The starting design is an antibody Fv that sits against the bacterial protein VirK, using loops from both its heavy and light chains.

Target sequence: MIAKKLLIALSIAVPCVSAHAGPTIRLSGLTEVENALNQGASVSVAVDLSKCAPAGTTSTPGTTRGGLRINAYRITPDGTLSFADEHATVDASGQPIWQFIRYQVKPDQTVAFSTDLFALPSYNRLAPRISYACAIDQGIAFFVERH

Starting design: VH: DVQLQESGPSLVKPSQTLSLTCSVTGDSIRIGSWSWIRKFPGNRLEYMGFVFFGGRTYYNPSLKSRISITRDTSKNQYYLDLNSVTTEDTATYYCANSGAEYWGQGTLVTVSA VL: DIVLTQSPATLSVTPGNSVSLSCRASQSINSRLHWYQQKSHESPRLLIKYATTLESGIPSRFSGSGSGTDFTLSINSVETEDFGMYFCQQLYGKLFTFGGGTKLEIK

A model of the two together, with the target as the first chain:
Amino acid sequence: MIAKKLLIALSIAVPCVSAHAGPTIRLSGLTEVENALNQGASVSVAVDLSKCAPAGTTSTPGTTRGGLRINAYRITPDGTLSFADEHATVDASGQPIWQFIRYQVKPDQTVAFSTDLFALPSYNRLAPRISYACAIDQGIAFFVERH
Amino acid sequence: DVQLQESGPSLVKPSQTLSLTCSVTGDSIRIGSWSWIRKFPGNRLEYMGFVFFGGRTYYNPSLKSRISITRDTSKNQYYLDLNSVTTEDTATYYCANSGAEYWGQGTLVTVSA
Amino acid sequence: DIVLTQSPATLSVTPGNSVSLSCRASQSINSRLHWYQQKSHESPRLLIKYATTLESGIPSRFSGSGSGTDFTLSINSVETEDFGMYFCQQLYGKLFTFGGGTKLEIK
């Protein structure tokens, strides 16, 4: 008479159905970015000015790292993809300022970054325009999220 | 205004490297992008490639194993090297900005024994 | 690869008449197409940017139309200085390839 098989309780591990975050896809060219935007995709921008070169009257290396999601854009008659960001923030001394940031992506994959700073509430310009020359995947990177 | 001028040999032997220089005035090549284009005897234009910020390049796939585009920002010049040329590389070579708004005069390069 | 097909290969016209030159892309390139004129012994000259925008200094008898895959360069009342080669170029891909060209010649 065989003793009962000792069934070790099989823990039924209910598989954790993880909400699978879709991968982000790097967009490597202007027309890939434009096509994604034209199809209503969410395009994110990563900024690292340390990988850009000073341009215009700007002579200091950039140190800013940041990001944005493109929520409005324009293709200008010269084929440039333009989008912008703006921030109401404070300067290093605590004074309220308004910062406007403009991005211009050219067909040759270069990206002009410029920013203008205004005092609040006067809207007086606080400094000459600060400008950097970047490129897609060099200081400025674009990503689309899969649905 | 921006001006571009090609310089280099007008005659190159088969299997050698074709080397051309584009001298740019009126703008810095440190930023922006700068291209090489050639026109074959049958009036066909071919976009060969360009170089831009940081020295990155994009080449025509038909030339990818043979082409090199480089720059010297201190001289405000950029260069074409095309290796292992054949008589089919006989063409007028142009330098131009990538949007092709400004073109050099062109230089005829003949590849023959 | 994006292929641009220009037609006709040769177009003969009497000065004063109007003509249309065709450029067809192998895939949609939106409106990212330039038109160039090249006369003998000269560098190419940009005429039309992004399918429809007339380049500064180009006579208004030149105009461009189309989007997607089918593009047209129109010359109203052709003048004797207009004879030569005409090329389209796409700026949609990472490399900006050219069409095969149309020769405009006196009839």

Every structure and binding change described here is a computational prediction, not an observation. Numbering runs sequentially along each chain, and binder residues are marked heavy or light.

The first two heavy loops reach target Pro54, Asp108 and the stretch from Ala133 to Gln138. The light chain covers the target helix around Thr31 and the turn at Asp78 and Gly79, with light Arg32 forming a salt bridge to target Glu34. Each round makes one change to the incumbent, the best design so far.

## Round 1: light Tyr50

Light Tyr50 hydrogen-bonds to the backbone of target Asp78 and rests against Asp78, Gly79 and Pro107. What is the binding verdict on changing light tyrosine 50 to tryptophan?

Unfavorable: predicted binding is weaker, and the starting design stays. The variant cannot be placed reliably, so its contacts are unknown. The larger ring may fit this turn poorly.

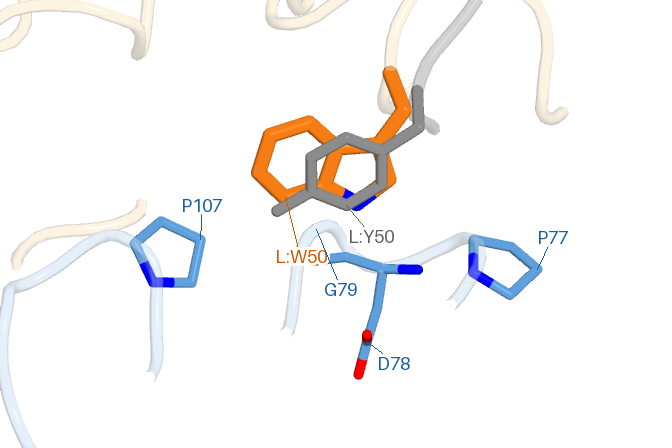
Light tyrosine 50 (gray) to tryptophan (orange), with target Pro77, Asp78, Gly79 and Pro107 (blue). These views use one predicted model apiece and draw its polar contacts as dashes; the text counts only contacts that most of the models share.

## Round 2: heavy Ser98

Heavy Ser98, in the third heavy loop, only grazes target Asp108. Does changing heavy serine 98 to threonine make a stronger binder?

No, it is predicted to be weaker, and serine stays. No dependable structure emerges, so crowding by the added methyl group is only a guess.

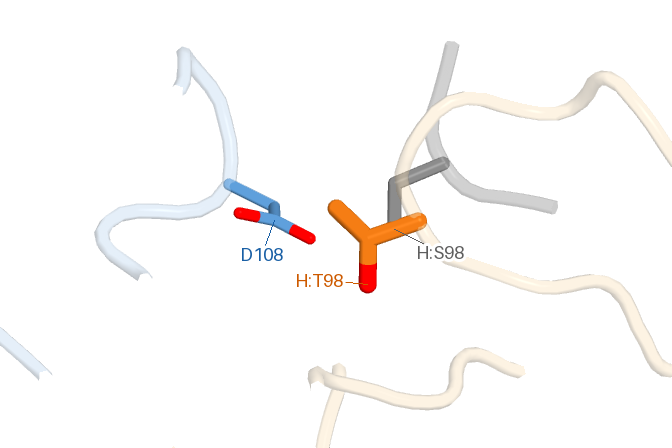
Heavy serine 98 to threonine, with target Asp108.

## Round 3: heavy Phe52

Heavy Phe52, in the second heavy loop, lies against target Ala135. How does changing heavy phenylalanine 52 to isoleucine affect binding?

Very favorably: modelled binding improves greatly, and the variant becomes the incumbent. The isoleucine contacts target Thr110, while heavy Phe50 now meets target Asp108 and heavy Tyr58 meets target Gln109. The smaller, branched side chain probably lets its aromatic neighbors settle onto the target.

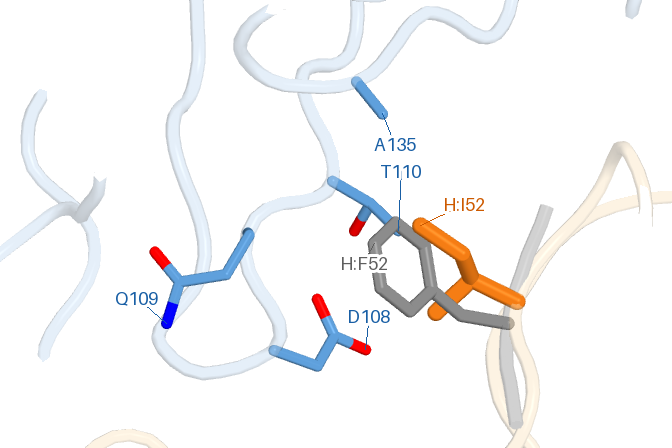
Heavy phenylalanine 52 to isoleucine, with target Asp108, Gln109, Thr110 and Ala135.

## Round 4: heavy Arg56

Heavy Arg56, in the same loop, hydrogen-bonds to the backbone of target Ile136. Does changing heavy arginine 56 to glycine give tighter, looser or the same binding?

Looser, by prediction, so arginine stays. Glycine makes no lasting contact with the target. The lost hydrogen bond is the likely cost, perhaps along with a floppier loop.

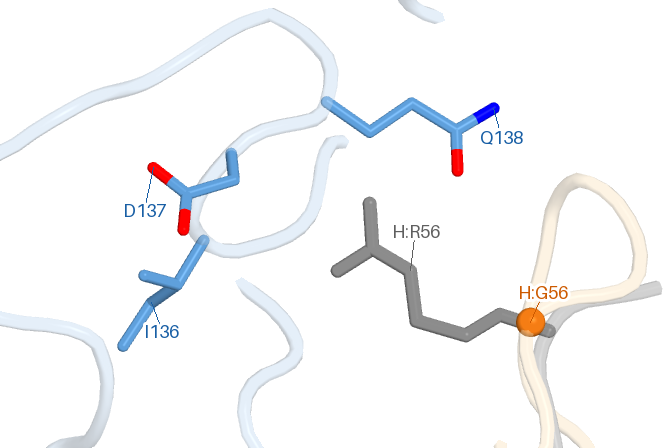
Heavy arginine 56 to glycine, with target Ile136, Asp137 and Gln138.

## Round 5: light Tyr92

Light Tyr92, in the third light loop, leans on target Thr31, hydrogen-bonds to it through its own backbone, and also bonds to target Asn35. Is binding impaired by changing light tyrosine 92 to proline?

Yes, predicted binding is severely impaired, and the change is dropped. Proline still touches Thr31, but both hydrogen bonds disappear. It has neither a backbone NH nor a polar side chain, which plausibly explains the loss.

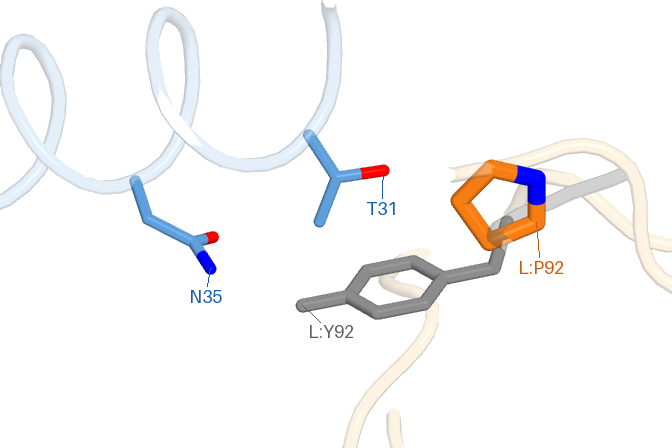
Light tyrosine 92 to proline, with target Thr31 and Asn35.

## Round 6: light Lys94

Light Lys94, further along that loop, hydrogen-bonds to target Ser28. What is the verdict on changing light lysine 94 to arginine?

Indifferent: computed binding shows no real change, and lysine stays. Arginine lies against Ser28, bonds to its side chain and backbone, and adds a salt bridge with target Glu32. The cost of stripping water from these polar groups may cancel the gain.

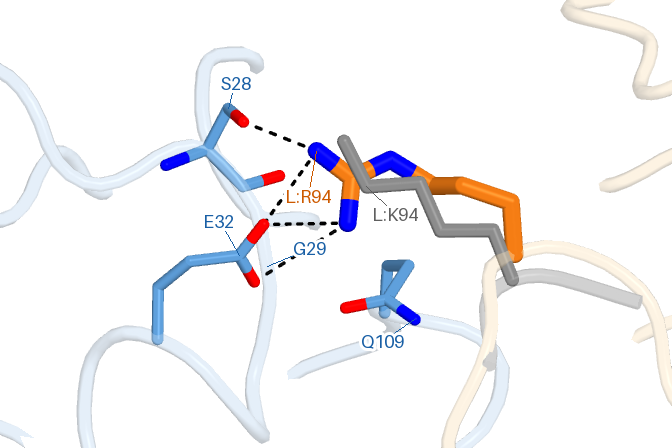
Light lysine 94 to arginine, with target Ser28, Gly29, Glu32 and Gln109.

## Round 7: heavy Arg30

Heavy Arg30, in the first heavy loop, hydrogen-bonds to the backbone of target Pro54. Does changing heavy arginine 30 to glycine make a stronger binder?

No, it is expected to bind about as well, and the incumbent stands. Glycine has no persistent target contact, suggesting that the bond is worth little or that added flexibility offsets its loss.

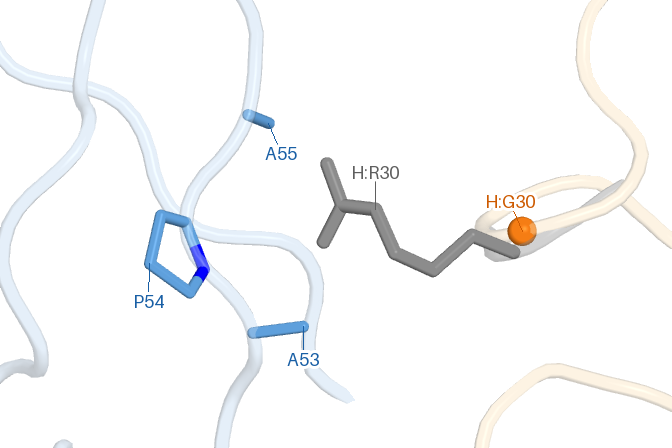
Heavy arginine 30 to glycine, with target Ala53, Pro54 and Ala55.

## Round 8: heavy Phe50

Heavy Phe50, at the base of the second heavy loop, sits against target Asp108. What is the effect of changing heavy phenylalanine 50 to glycine?

Unfavorable: predicted binding suffers, and the ring stays. Glycine loses touch with the target, heavy Ser33 loses its hydrogen bond to Asp108, and heavy Arg30 and Tyr58 release target Pro54 and Gln109. New contacts from heavy Phe53 to target Cys52 and Ala53, and from heavy Ser98 to Asp108, do not compensate. The ring appears to brace its surroundings.

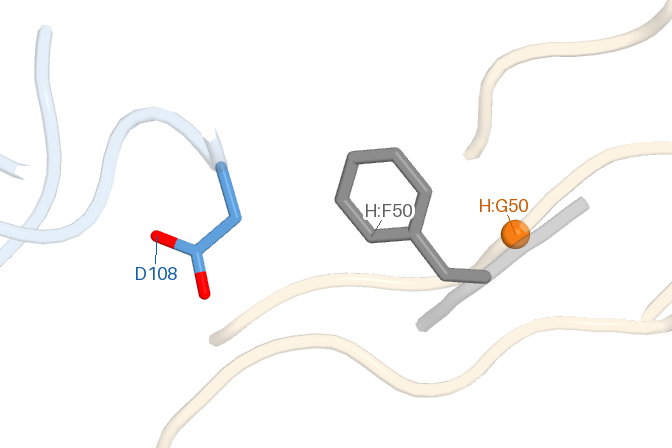
Heavy phenylalanine 50 to glycine, with target Asp108.

## Round 9: light Tyr92

Light Tyr92 still rests on target Thr31 and bonds to both Thr31 and Asn35. Is binding tighter, looser or the same on changing light tyrosine 92 to leucine?

Looser in the model, so tyrosine stays. Leucine keeps only the backbone bond to Thr31. Light Arg32 and Tyr50 lose contacts with target Gly79, although heavy Phe53 gains target Lys51, Cys52 and Ala53. The setback is milder than with proline, suggesting that the backbone bond and the tyrosine side chain both contribute.

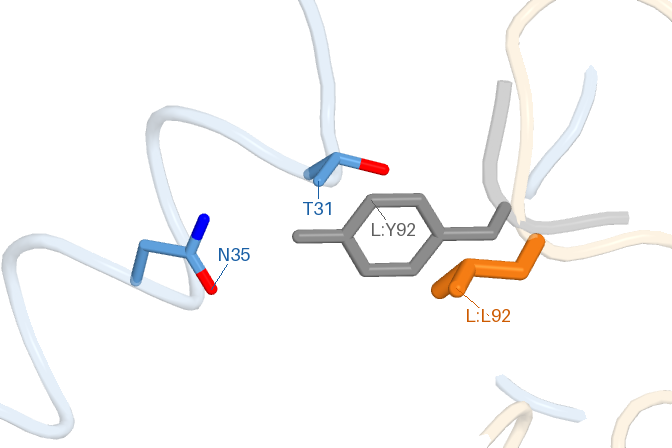
Light tyrosine 92 to leucine, with target Thr31 and Asn35.

## Round 10: heavy Gly54

Heavy Gly54, in the second heavy loop, just brushes target Gln138. Is binding impaired by changing heavy glycine 54 to phenylalanine?

Not at all; predicted binding is greatly enhanced, giving a new incumbent. The ring lies against target Cys52, Ala53 and Gln138. Heavy Phe53 trades Gln138 for target Thr110, and light Phe96 leaves target Asp108. The gain probably comes from burying a largely nonpolar patch that glycine cannot cover.

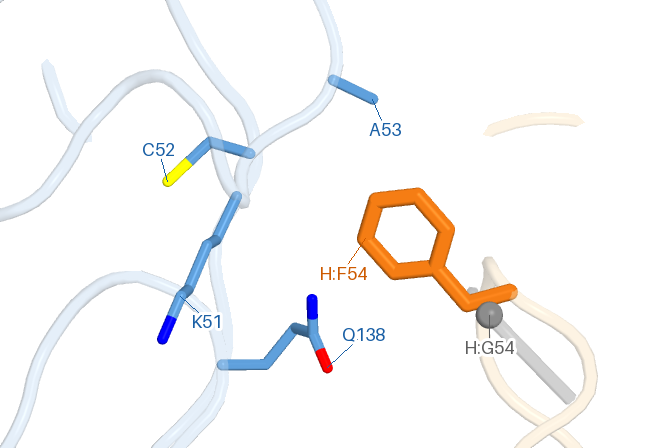
Heavy glycine 54 to phenylalanine, with target Lys51, Cys52, Ala53 and Gln138.

## Round 11: heavy Arg56

Heavy Arg56 retains its hydrogen bond to the backbone of target Ile136. What is the binding verdict on changing heavy arginine 56 to tryptophan?

Unfavorable: computed binding is much weaker, and arginine stays. Tryptophan contacts target Asp137 and Gln138 but, like glycine, loses the bond. A bulky ring seems a poor substitute for a flexible, positive donor beside an acidic residue.

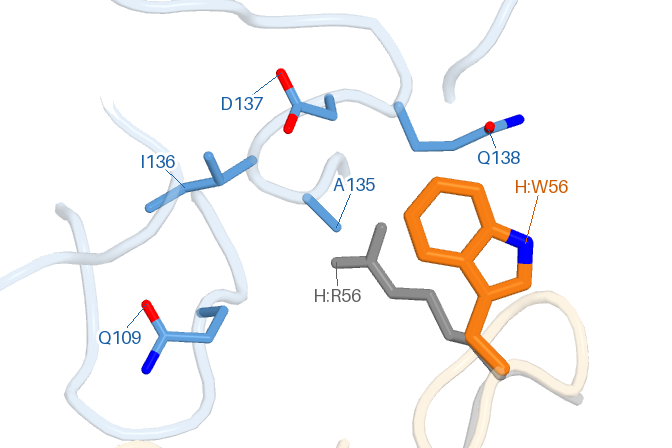
Heavy arginine 56 to tryptophan, with target Gln109 and Ala135 through Gln138.

## Round 12: heavy Phe50

Heavy Phe50 continues to press against target Asp108. Does changing heavy phenylalanine 50 to histidine make a stronger binder?

No, it is predicted to be far weaker, and the incumbent stands. Histidine holds no stable target contact, and the bond from heavy Ser33 to Asp108 again disappears. Heavy Phe54 slips off target Ala53 and light Arg32 no longer rests on target Gly79, though light Tyr50 gains target Pro107. A smaller, polar ring apparently cannot supply the same support.

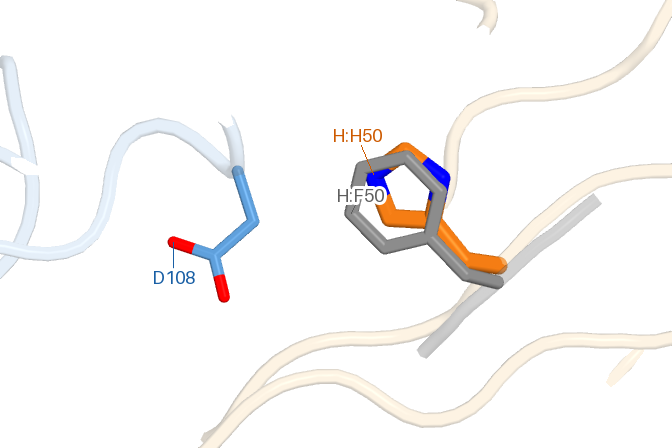
Heavy phenylalanine 50 to histidine, with target Asp108.

## Round 13: heavy Phe50

The target residue that heavy Phe50 touches, Asp108, is negatively charged. How does changing heavy phenylalanine 50 to lysine affect binding?

Very unfavorably: modelled binding suffers greatly, and phenylalanine stays. The structure is too uncertain to assign contacts. Taken with glycine and histidine, the result suggests that hydrophobic bulk matters more here than opposite charge.

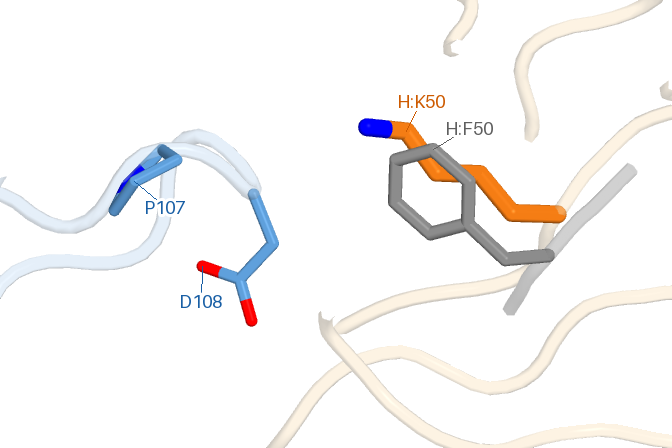
Heavy phenylalanine 50 to lysine, with target Pro107 and Asp108.

## Round 14: heavy Phe53

Heavy Phe53, between the two adopted changes, contacts target Thr110, Ala133 and Cys134. Does changing heavy phenylalanine 53 to valine give tighter, looser or the same binding?

Tighter, by prediction, and the variant becomes the incumbent. Valine only skims target Ala53, Thr110 and Cys134, so its own contacts do not explain the gain. Heavy Phe54 now reaches Cys134, hinting that a smaller neighbor lets that ring seat better.

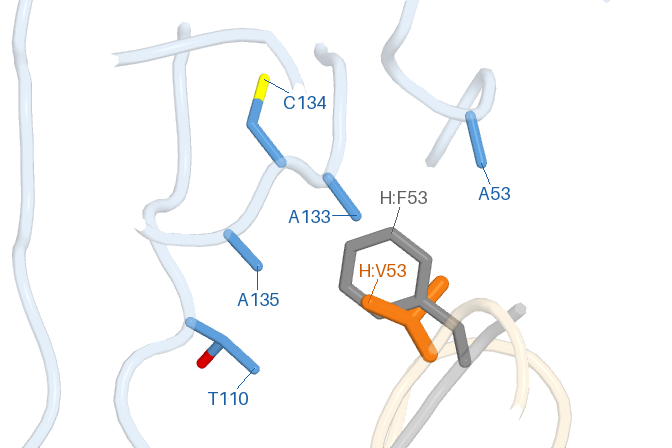
Heavy phenylalanine 53 to valine, with target Ala53, Thr110, Ala133, Cys134 and Ala135.

## Round 15: heavy Arg30

Heavy Arg30 still bonds to the backbone of target Pro54. Is binding impaired by changing heavy arginine 30 to valine?

Yes, predicted binding is impaired, and arginine stays. Valine makes no sustained target contact. Heavy Phe54 loses target Cys134, light Arg32 loses target Leu30, and light Tyr50 loses its bond to target Asp78, while light Tyr50 and Phe96 gain target Pro77 and Asp108, respectively. Since glycine is tolerated in an earlier incumbent, the cause may be a shift induced by the branched side chain more than the missing Pro54 bond.

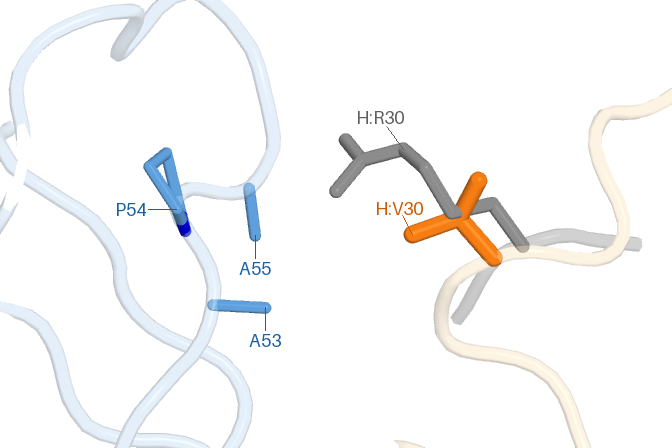
Heavy arginine 30 to valine, with target Ala53, Pro54 and Ala55.

## The best design and what VirK wants

The best design comes from round 14 and carries three heavy-chain changes: phenylalanine 52 to isoleucine, phenylalanine 53 to valine and glycine 54 to phenylalanine. It is predicted to bind far better than the start, with a confidently modelled interface.

Final design: VH: DVQLQESGPSLVKPSQTLSLTCSVTGDSIRIGSWSWIRKFPGNRLEYMGFVIVFGRTYYNPSLKSRISITRDTSKNQYYLDLNSVTTEDTATYYCANSGAEYWGQGTLVTVSA VL: DIVLTQSPATLSVTPGNSVSLSCRASQSINSRLHWYQQKSHESPRLLIKYATTLESGIPSRFSGSGSGTDFTLSINSVETEDFGMYFCQQLYGKLFTFGGGTKLEIK

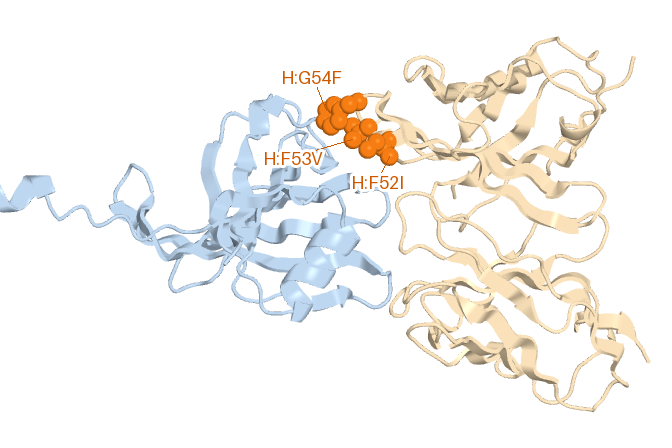
The final complex, with the target pale blue, the binder pale orange and the side chains that differ from the start as orange spheres.

The predictions favor well-placed hydrophobic bulk in the second heavy loop: phenylalanine at heavy 50 against target Asp108, compact branched side chains at heavy 52 and 53 near target Thr110, and a ring at heavy 54 over target Cys52, Ala53, Cys134 and Gln138.

Around this core, they favor keeping hydrogen bonds from heavy Arg56 to target Ile136, light Tyr50 to target Asp78, and light Tyr92 to target Thr31 and Asn35, along with a small serine at heavy 98. Heavy Ser33 and light Arg32 also hold polar contacts, though neither is tested directly.

They disfavor glycine or polar replacements at heavy 50, glycine or tryptophan at heavy 56, valine at heavy 30, tryptophan at light 50, and leucine or especially proline at light 92. Extra polar contacts, as at light 94, need not improve predicted binding; the gains here come from reshaping nonpolar side chains to fit the target.